The target was an acyl carrier protein from Actinomycetes: MEAQVRTILREHSGLGNAVRAIGIHDSLWLMGMTSAASVEVMLALESTFGFEFPDSELRHATFASIFSIVRSVRDLTGSVAR

The starting binder was an antibody Fv: VH: QVQLKQSDAELVKPGASVKISCKASGYTSSPYYMHWVKQKPEQGLDWIGYIYSSNGETKYNEKFKDKVTLTADKSSSTASMHLNSLTSEDSAVYFCKRRFKPHLYWGQGTTLTVSS VL: DILMTQSHKFMSTSVGDRVSITCKASQDYDGLRAWYQQKPGRSPKVLIYSPPPGYTGVPDRFTGSGSGTDFTLTISNVQSEDLTDYFCQQASPKSITFGVGTKLELK

The two are predicted to dock like this:
């Protein structure tokens, strides 16, 4: 899952290849991801993993890091194994 | 493009039950949240709950959990709201609402009138 | 639950004016903030839908702003068709709640 999220961020976040060096807890907002780019990331996550973010998960914190994105997608897709 | 068509207005007696339907038209295979919202005259909007199309998971506003049951039928692309034990306080316009990226769609509304 | 308070049930304005409609959340939260327009007998129409901020598709004269508990819908160059009802909304893990609405009417 993390590898797919990094690919989506590379393609849609506006951060490009810098994503390779970003730690899973590093702030994507402080690294320069714009709010417009986060919409593109959201749509790509929904398409890739086959789900829709509930309104309650449309929060700044959800898109704040690779870790927060992976946790949210895992919780929403029922990927609780492991 | 998705269009949400709701069932026709209902006039019912107190104590009865009613089912309001919301059918999505247009092309979609992606999972979605179908929300339901109540609007009484001169009052704001009350969120009732949602059903998730993929697995049928529901969440209810505590205010409505004993009044409302939400269902969805994937084969007909129809979500339904069942209201039980109707009283005059249930008289309102009821909307279904969903997101289909990048847009947000509301049904046309279904007027429920509970009258003796 | 997070209560959404629109302090003015009615606001008077004139065509061409700039008006700001306010909404206050009962507590600070990180979550969805939306504004809807509703004309009589019609279903609501989304004007502002954030975060993520920048979800658009409406005339440029409608802008959303605010932080913490306070947020605002600003209408620049008010048109006659804008004289209708406006609702704010929040979504959080616990609940989804709406403001009671503000009717924008001719002065």
């Amino acid at each position: 899952m993390e590898a797919q999220v990094r690919t989506i961020l590379r393609e849609h976040s506006g951060l490009g290849n810098a994503v390779r060096a970003i730690g899973i807890h590093d702030s994507l907002w402080l690294m320069g991801m714009t709010s417009a780019a986060s919409v593109e990331v959201m749509l790509a996550l929904e398409s890739t993993f086959g789900f829709e973010f509930p309104d309650s998960e449309l929060r700044h914190a959800t898109f704040a890091s690779i870790f927060s994105i992976v946790r949210s997608v895992r919780d929403l897709t029922g990927s609780v194994a492991r | 493009q998705v269009q949400l068509k709701q069932s026709d207005a209902e006039l019912v007696k107190p104590g009865a039950s009613v089912k309001i339907s919301c059918k999505a038209s247009g092309y979609t295979s992606s999972p979605y949240y179908m929300h339901w919202v109540k609007q009484k005259p001169e009052q704001g909007l009350d969120w009732i709950g949602y059903i998730y199309s993929s697995n049928g998971e529901t969440k209810y506003n505590e205010k409505f959990k004993d009044k409302v049951t939400l269902t969805a039928d994937k084969s007909s692309s129809t979500a339904s709201m069942h209201l039980n034990s109707l009283t005059s306080e249930d008289s309102a316009v009821y909307f279904c609402k969903r997101r289909f990226k990048p847009h947000l769609y509301w049904g046309q509304g279904t007027t429920l009138t509970v009258s003796s | 639950d997070i209560l959404m308070t629109q302090s003015h049930k009615f606001m008077s304005t004139s065509v061409g004016d700039r008006v700001s409609i306010t909404c206050k959340a009962s507590q600070d939260y990180d979550g969805l903030r939306a504004w809807y327009q509703q004309k009589p007998g019609r279903s609501p129409k989304v004007l502002i839908y954030s975060p993520p901020p920048g979800y658009t598709g409406v005339p440029d004269r409608f802008t959303g702003s605010g932080s913490g508990t306070d947020f605002t819908l600003t209408i620049s160059n008010v048109q006659s068709e804008d004289l209708t009802d406006y609702f704010c909304q929040q979504a959080s893990p616990k609940s989804i709640t709406f403001g009671v609405g503000t009717k924008l009417e001719l002065k």

The site combined a helical face bearing V39, L43 and E46 with a stretch from G50 to A61 that included the acidic E52 and D55. The heavy chain (HC) met E46, E52 and D55, while the light chain (LC) reached V39, D55 and L58 through A61. Each chain is numbered sequentially, and residues without an HC or LC prefix belong to the target. All structures and binding effects were computed from modelled interfaces, not measured. Each step mutated the parent sequence, the best design up to that point.

The first step was HC Y33N + LC P52W. The tyrosine had made a backbone hydrogen bond to E52 and rested against E52, F53 and P54, while the proline touched V39. The pair was predicted to make a looser binder. Tryptophan reached V39, M42, L58 and F63, but asparagine kept only P54, and HC Y52 lost its bond to the E52 backbone. These losses may have outweighed the added packing.

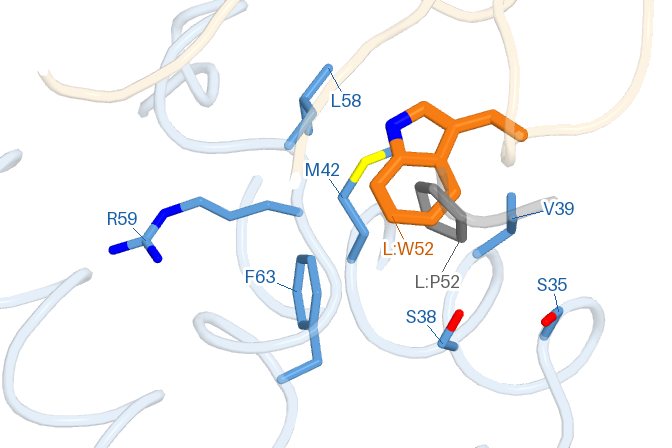
LC P52W near V39, M42 and F63, with the old side chain gray, the new one orange and target residues blue. Throughout, dashed lines are the polar contacts of just the one model drawn; a bond that most other predictions lack is treated as absent in the text.

HC K97L + HC R99G replaced residues that formed salt bridges with D55 and E46, respectively. The computed outcome was strongly negative for binding. No reliable pose emerged, but removing two positive charges from an acidic site was a plausible cause.

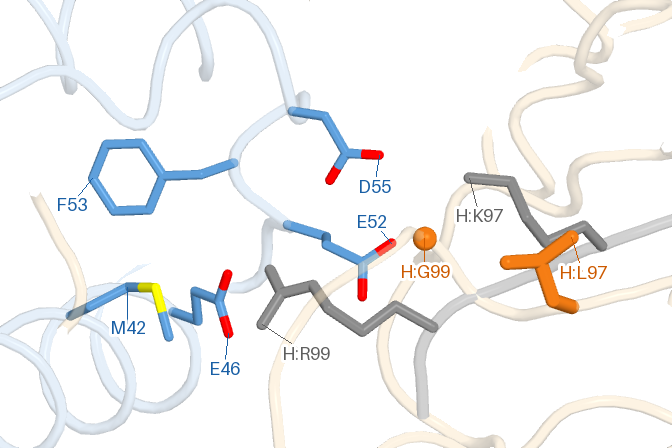
HC K97L + HC R99G beside E46, E52 and D55.

In HC K101L + LC P52I, the lysine had lain against L43 and paired with E46, and the proline had touched V39. The variant showed improved predicted binding and became the parent sequence. Leucine contacted M42 and L43, isoleucine retained V39, and LC Y29 gained a hydrogen bond to the S56 backbone. Nonpolar packing may have suited this helix better than a second salt bridge to E46, although neither mutation was tested alone.

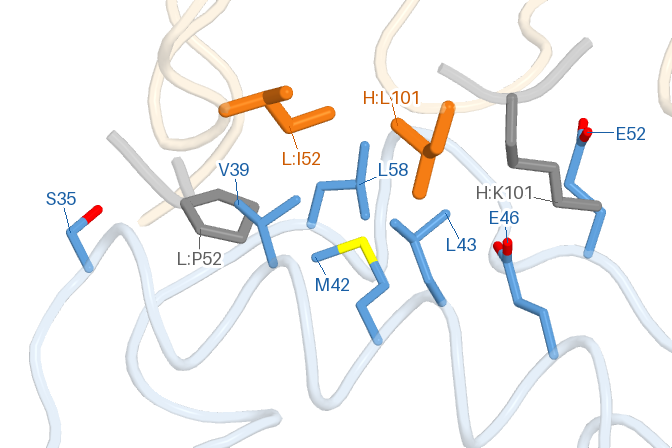
HC K101L + LC P52I beside V39, M42, L43 and E46.

HC Y52L + LC A91H changed a tyrosine bonded to the E52 backbone and an alanine touching D55. This variant was predicted to bind far more loosely. Histidine added a bond to the S56 backbone, but leucine made no lasting contact, and LC Y29 and LC L32 lost their hydrogen bonds. Either the missing tyrosine or crowding by histidine could have been responsible.

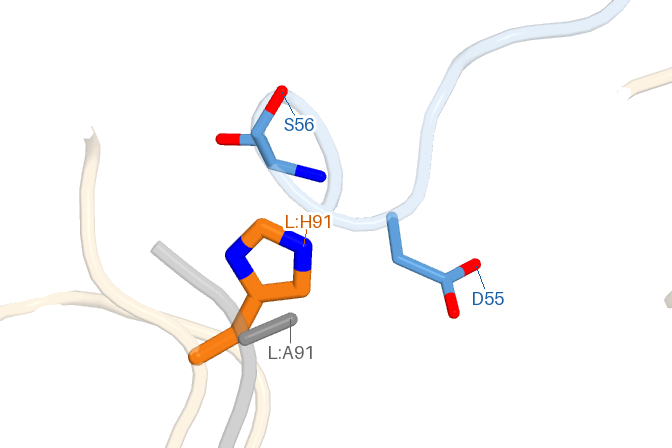
LC A91H beside D55 and S56.

Next came LC L32D + LC I96Y. The leucine had contacted D55 and shared a backbone hydrogen bond with L58, whereas the isoleucine only grazed D55. The predicted outcome was a loss of binding. Tyrosine settled against D55, but the backbone bond disappeared and the new aspartate lay close to D55, probably repelling it.

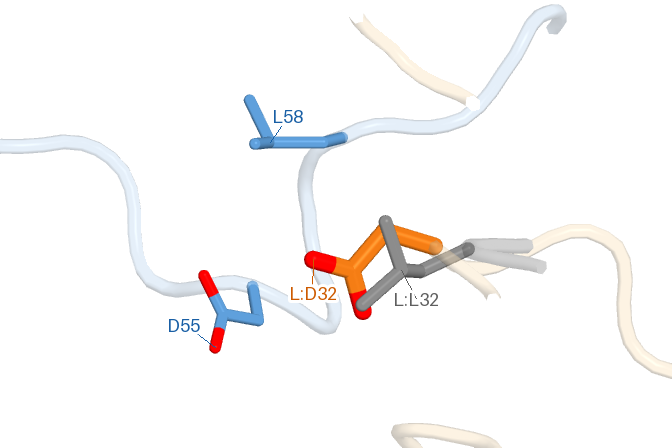
LC L32D beside D55 and L58.

In HC R99W + LC G31Q, the arginine had formed salt bridges with E46, E52 and D55, touched L58 and bonded to the F53 backbone. The glycine had merely brushed L58 and R59. The mutations were predicted to weaken binding greatly. No dependable pose was found, though a neutral tryptophan could not have replaced those salt bridges.

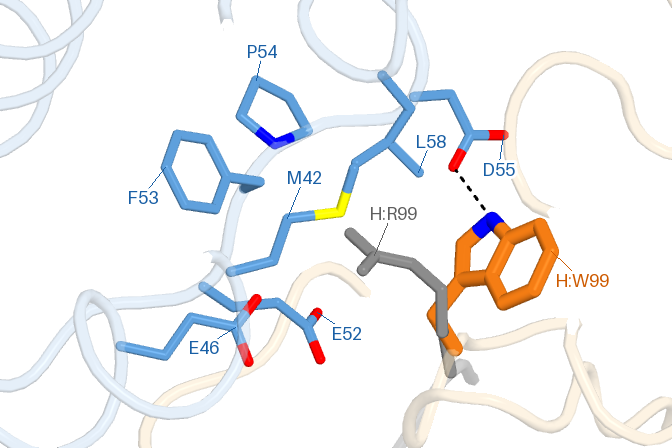
HC R99W among E46, E52, F53 and D55.

LC D30W + LC P93E replaced an aspartate bonded to the H60 and A61 backbones and a proline resting on S56. The expected result was a looser binder. Tryptophan only skimmed R59, while glutamate paired with R59 but also approached E57. Lost hydrogen bonds, including that from LC Y29 to S56, and repulsion probably outweighed the new salt bridge.

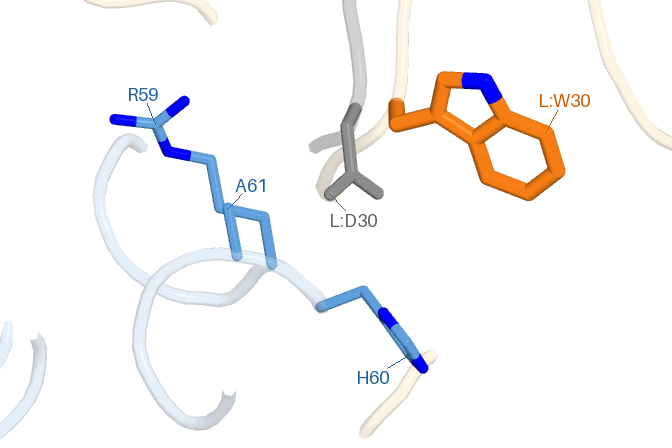
LC D30W beside R59, H60 and A61.

HC R99V + HC L101I altered the arginine bridging three acids and the leucine against M42 and L43. Computed against the parent sequence, the outcome was strongly negative for binding. The variant could not be placed reliably. Loss of charge was the likelier cause, although isoleucine's different branching could have contributed.

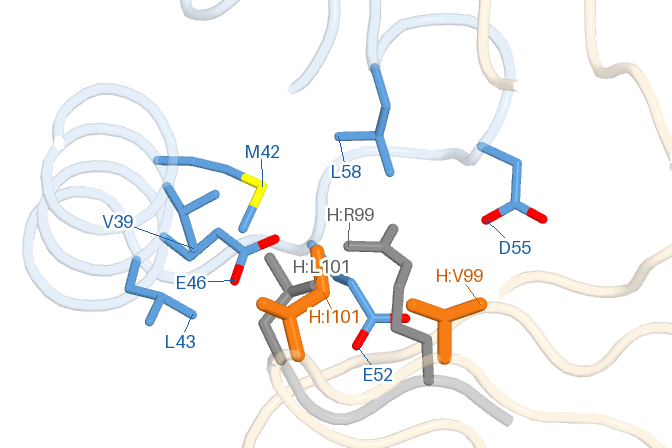
HC R99V + HC L101I near M42, L43, E46 and E52.

HC Y52F + LC I52V removed a hydroxyl from the tyrosine bonded to the E52 backbone and shortened the isoleucine on V39. The variant showed greatly reduced predicted binding, with no trustworthy pose to explain it. Like leucine earlier, phenylalanine could offer no side-chain hydrogen bond, which suggested that the hydroxyl mattered.

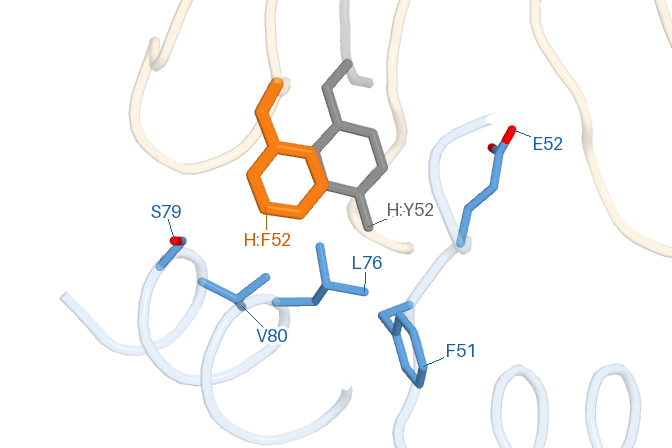
HC Y52F near F51, E52 and L76.

In HC Y33I + LC P51D, the tyrosine had bonded to E52 and covered E52 and P54, and the proline had touched L58. The modelled variant bound far more loosely. Isoleucine kept the packing without the hydrogen bond, and aspartate left L58, scarcely reaching S35. The lost bond and a charge ill suited to L58 may both have counted.

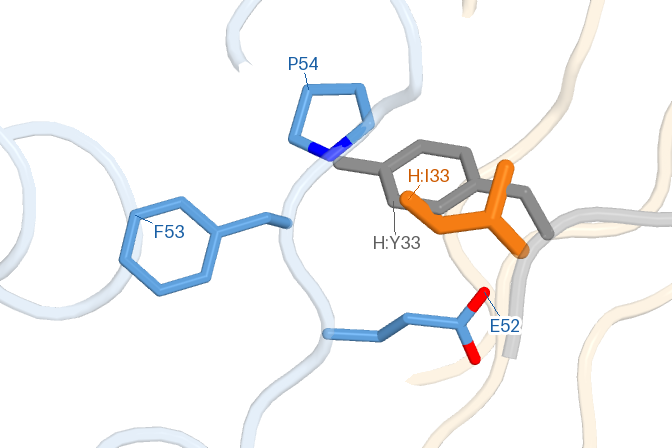
HC Y33I beside E52, F53 and P54.

HC Y32G + LC S92R changed residues that only grazed E52 and S56, respectively. The predicted outcome was a large loss of binding. Both replacements remained peripheral, but HC P31 lost G50 and LC Y29 lost its bond to S56. The mutated residues' own contacts did not explain the result; glycine may have loosened its loop.

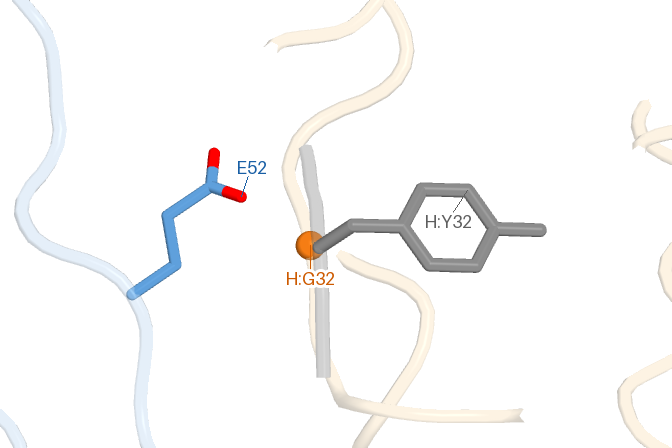
HC Y32G beside E52.

In HC P102L + LC L32F, the proline had made no consistent contact, while the leucine had touched D55 and bonded to the L58 backbone. The pair was predicted to strengthen binding and was carried into the parent sequence. HC L102 now lay against V39 and L43. LC F32 kept D55 without the backbone bond, and HC R99 let go of D55 and L58. Added nonpolar contact on the helix probably more than repaid these losses.

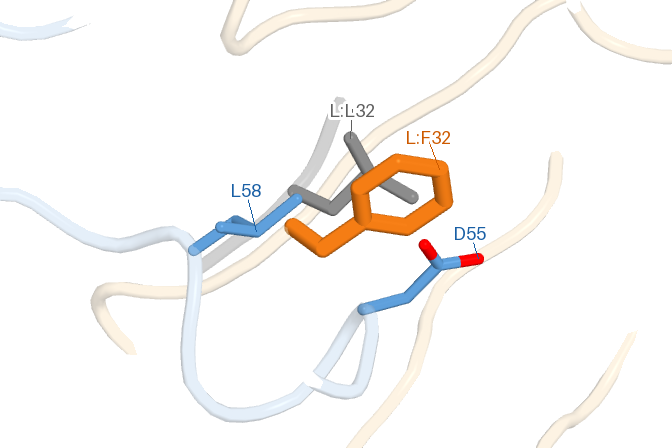
LC L32F beside D55 and L58.

LC F32L + LC I96T reverted the phenylalanine on D55 and replaced an isoleucine that lacked steady contact. The predicted binder was neither clearly tighter nor looser, so the parent sequence stood. Leucine still touched D55, threonine stayed clear of the target, and LC D30 gained contacts with R59 and H60. The ring seemed dispensable, pointing to HC L102 as the source of the preceding gain.

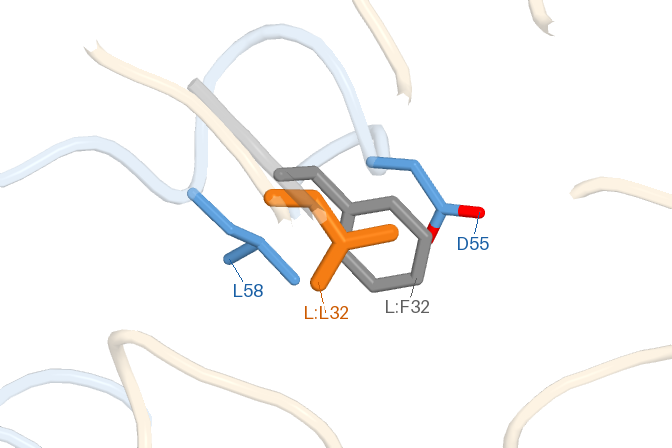
LC F32L beside D55 and L58.

HC Y32H + LC F32L combined the same reversion beside D55 with a change to the tyrosine brushing E52. The computed outcome was essentially flat for binding, and neither mutation was kept. Histidine likewise brushed E52, and leucine contacted D55 and L58. Either nonpolar residue appeared to serve at LC position 32.

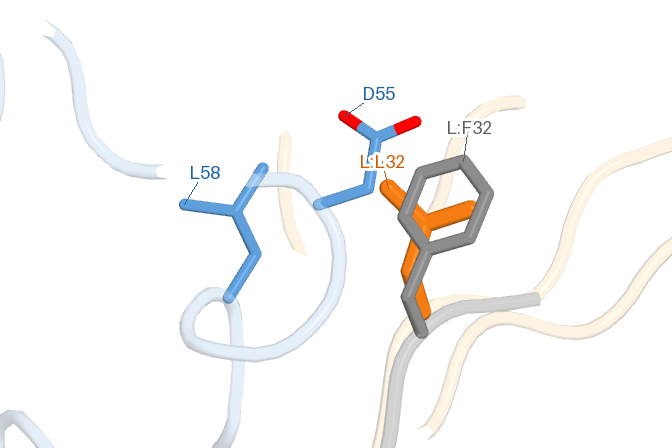
LC F32L with D55 and L58.

HC Y33N + LC Y29W replaced two hydrogen-bonding tyrosines, the first lying on E52 and P54 and the second bonded to the S56 backbone. The variant showed sharply reduced predicted binding. Asparagine bonded to E52 but lost the packing, and tryptophan traded the S56 bond for contact with R59. Hydrogen bonds alone may not have compensated for the HC Y33 ring.

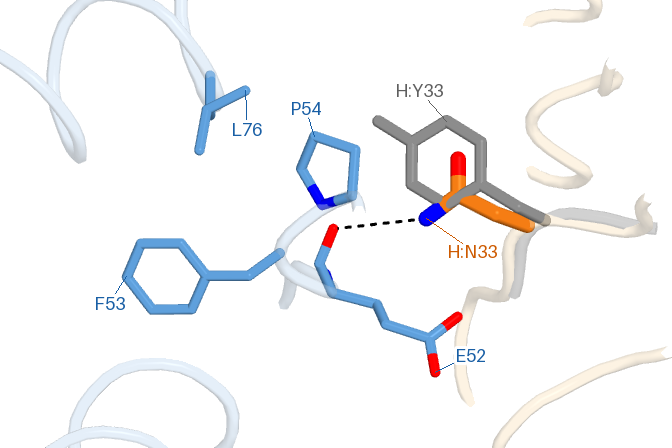
HC Y33N beside E52, F53 and P54.

HC Y32F + LC F32H changed the tyrosine grazing E52 and the phenylalanine on D55. This variant was predicted to bind more loosely. Histidine bonded to the D55 and L58 backbones, but HC L102 lost V39. The new bonds may not have repaid that loss and the cost of burying a more polar ring.

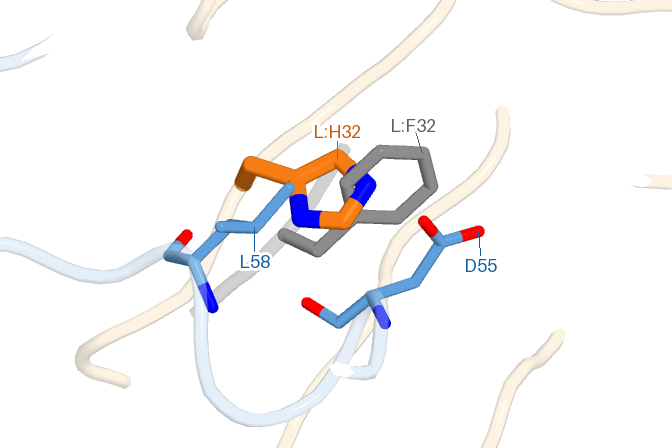
LC F32H beside D55 and L58.

HC Y33E + HC R99L replaced the tyrosine on E52 and P54 and the arginine linking E46, E52 and the F53 backbone. The pair was predicted to weaken binding severely. No credible pose resulted, but adding an acid while removing a base probably worked against this negatively charged site.

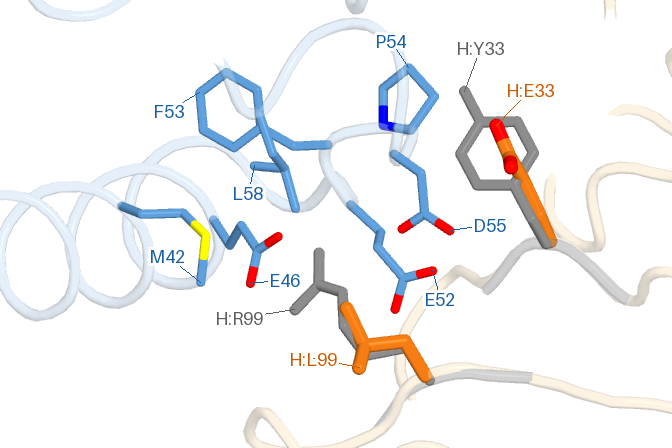
HC Y33E + HC R99L, laid onto the earlier design's pose, near E46, E52 and P54.

The best design carried HC K101L + HC P102L + LC L32F + LC P52I. It was predicted to bind far better than the start, with moderate confidence in its modelled interface. Its sequence was: VH: QVQLKQSDAELVKPGASVKISCKASGYTSSPYYMHWVKQKPEQGLDWIGYIYSSNGETKYNEKFKDKVTLTADKSSSTASMHLNSLTSEDSAVYFCKRRFLLHLYWGQGTTLTVSS VL: DILMTQSHKFMSTSVGDRVSITCKASQDYDGFRAWYQQKPGRSPKVLIYSPIPGYTGVPDRFTGSGSGTDFTLTISNVQSEDLTDYFCQQASPKSITFGVGTKLELK

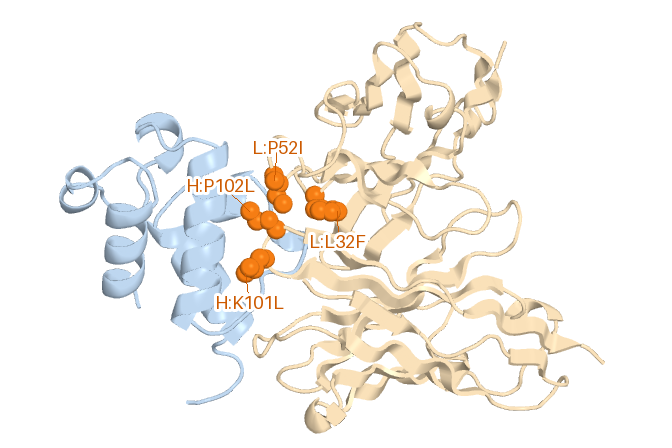
The final complex, with the target pale blue, the binder pale orange and side chains that differ from the start as orange spheres.

The predictions favored positive charge facing the target's acids, with HC K97 on D55 and HC R99 on E46, and nonpolar side chains facing V39 and L43, supplied by HC L101 and HC L102. They also favored keeping three tyrosines: HC Y33 for packing on E52 and P54, and HC Y52 and LC Y29 for hydrogen bonds to the E52 and S56 backbones. Around D55 and L58, the preferred arrangement had leucine or phenylalanine at LC position 32 and compact LC A91 and LC P51, alongside a hydrogen bond from the unmutated LC Y49. Because mutations came in pairs, these individual assignments remained inferences. The changes to avoid were removing HC R99, placing acids near E52, D55 or E57, and giving up those tyrosines, even when new contacts appeared elsewhere.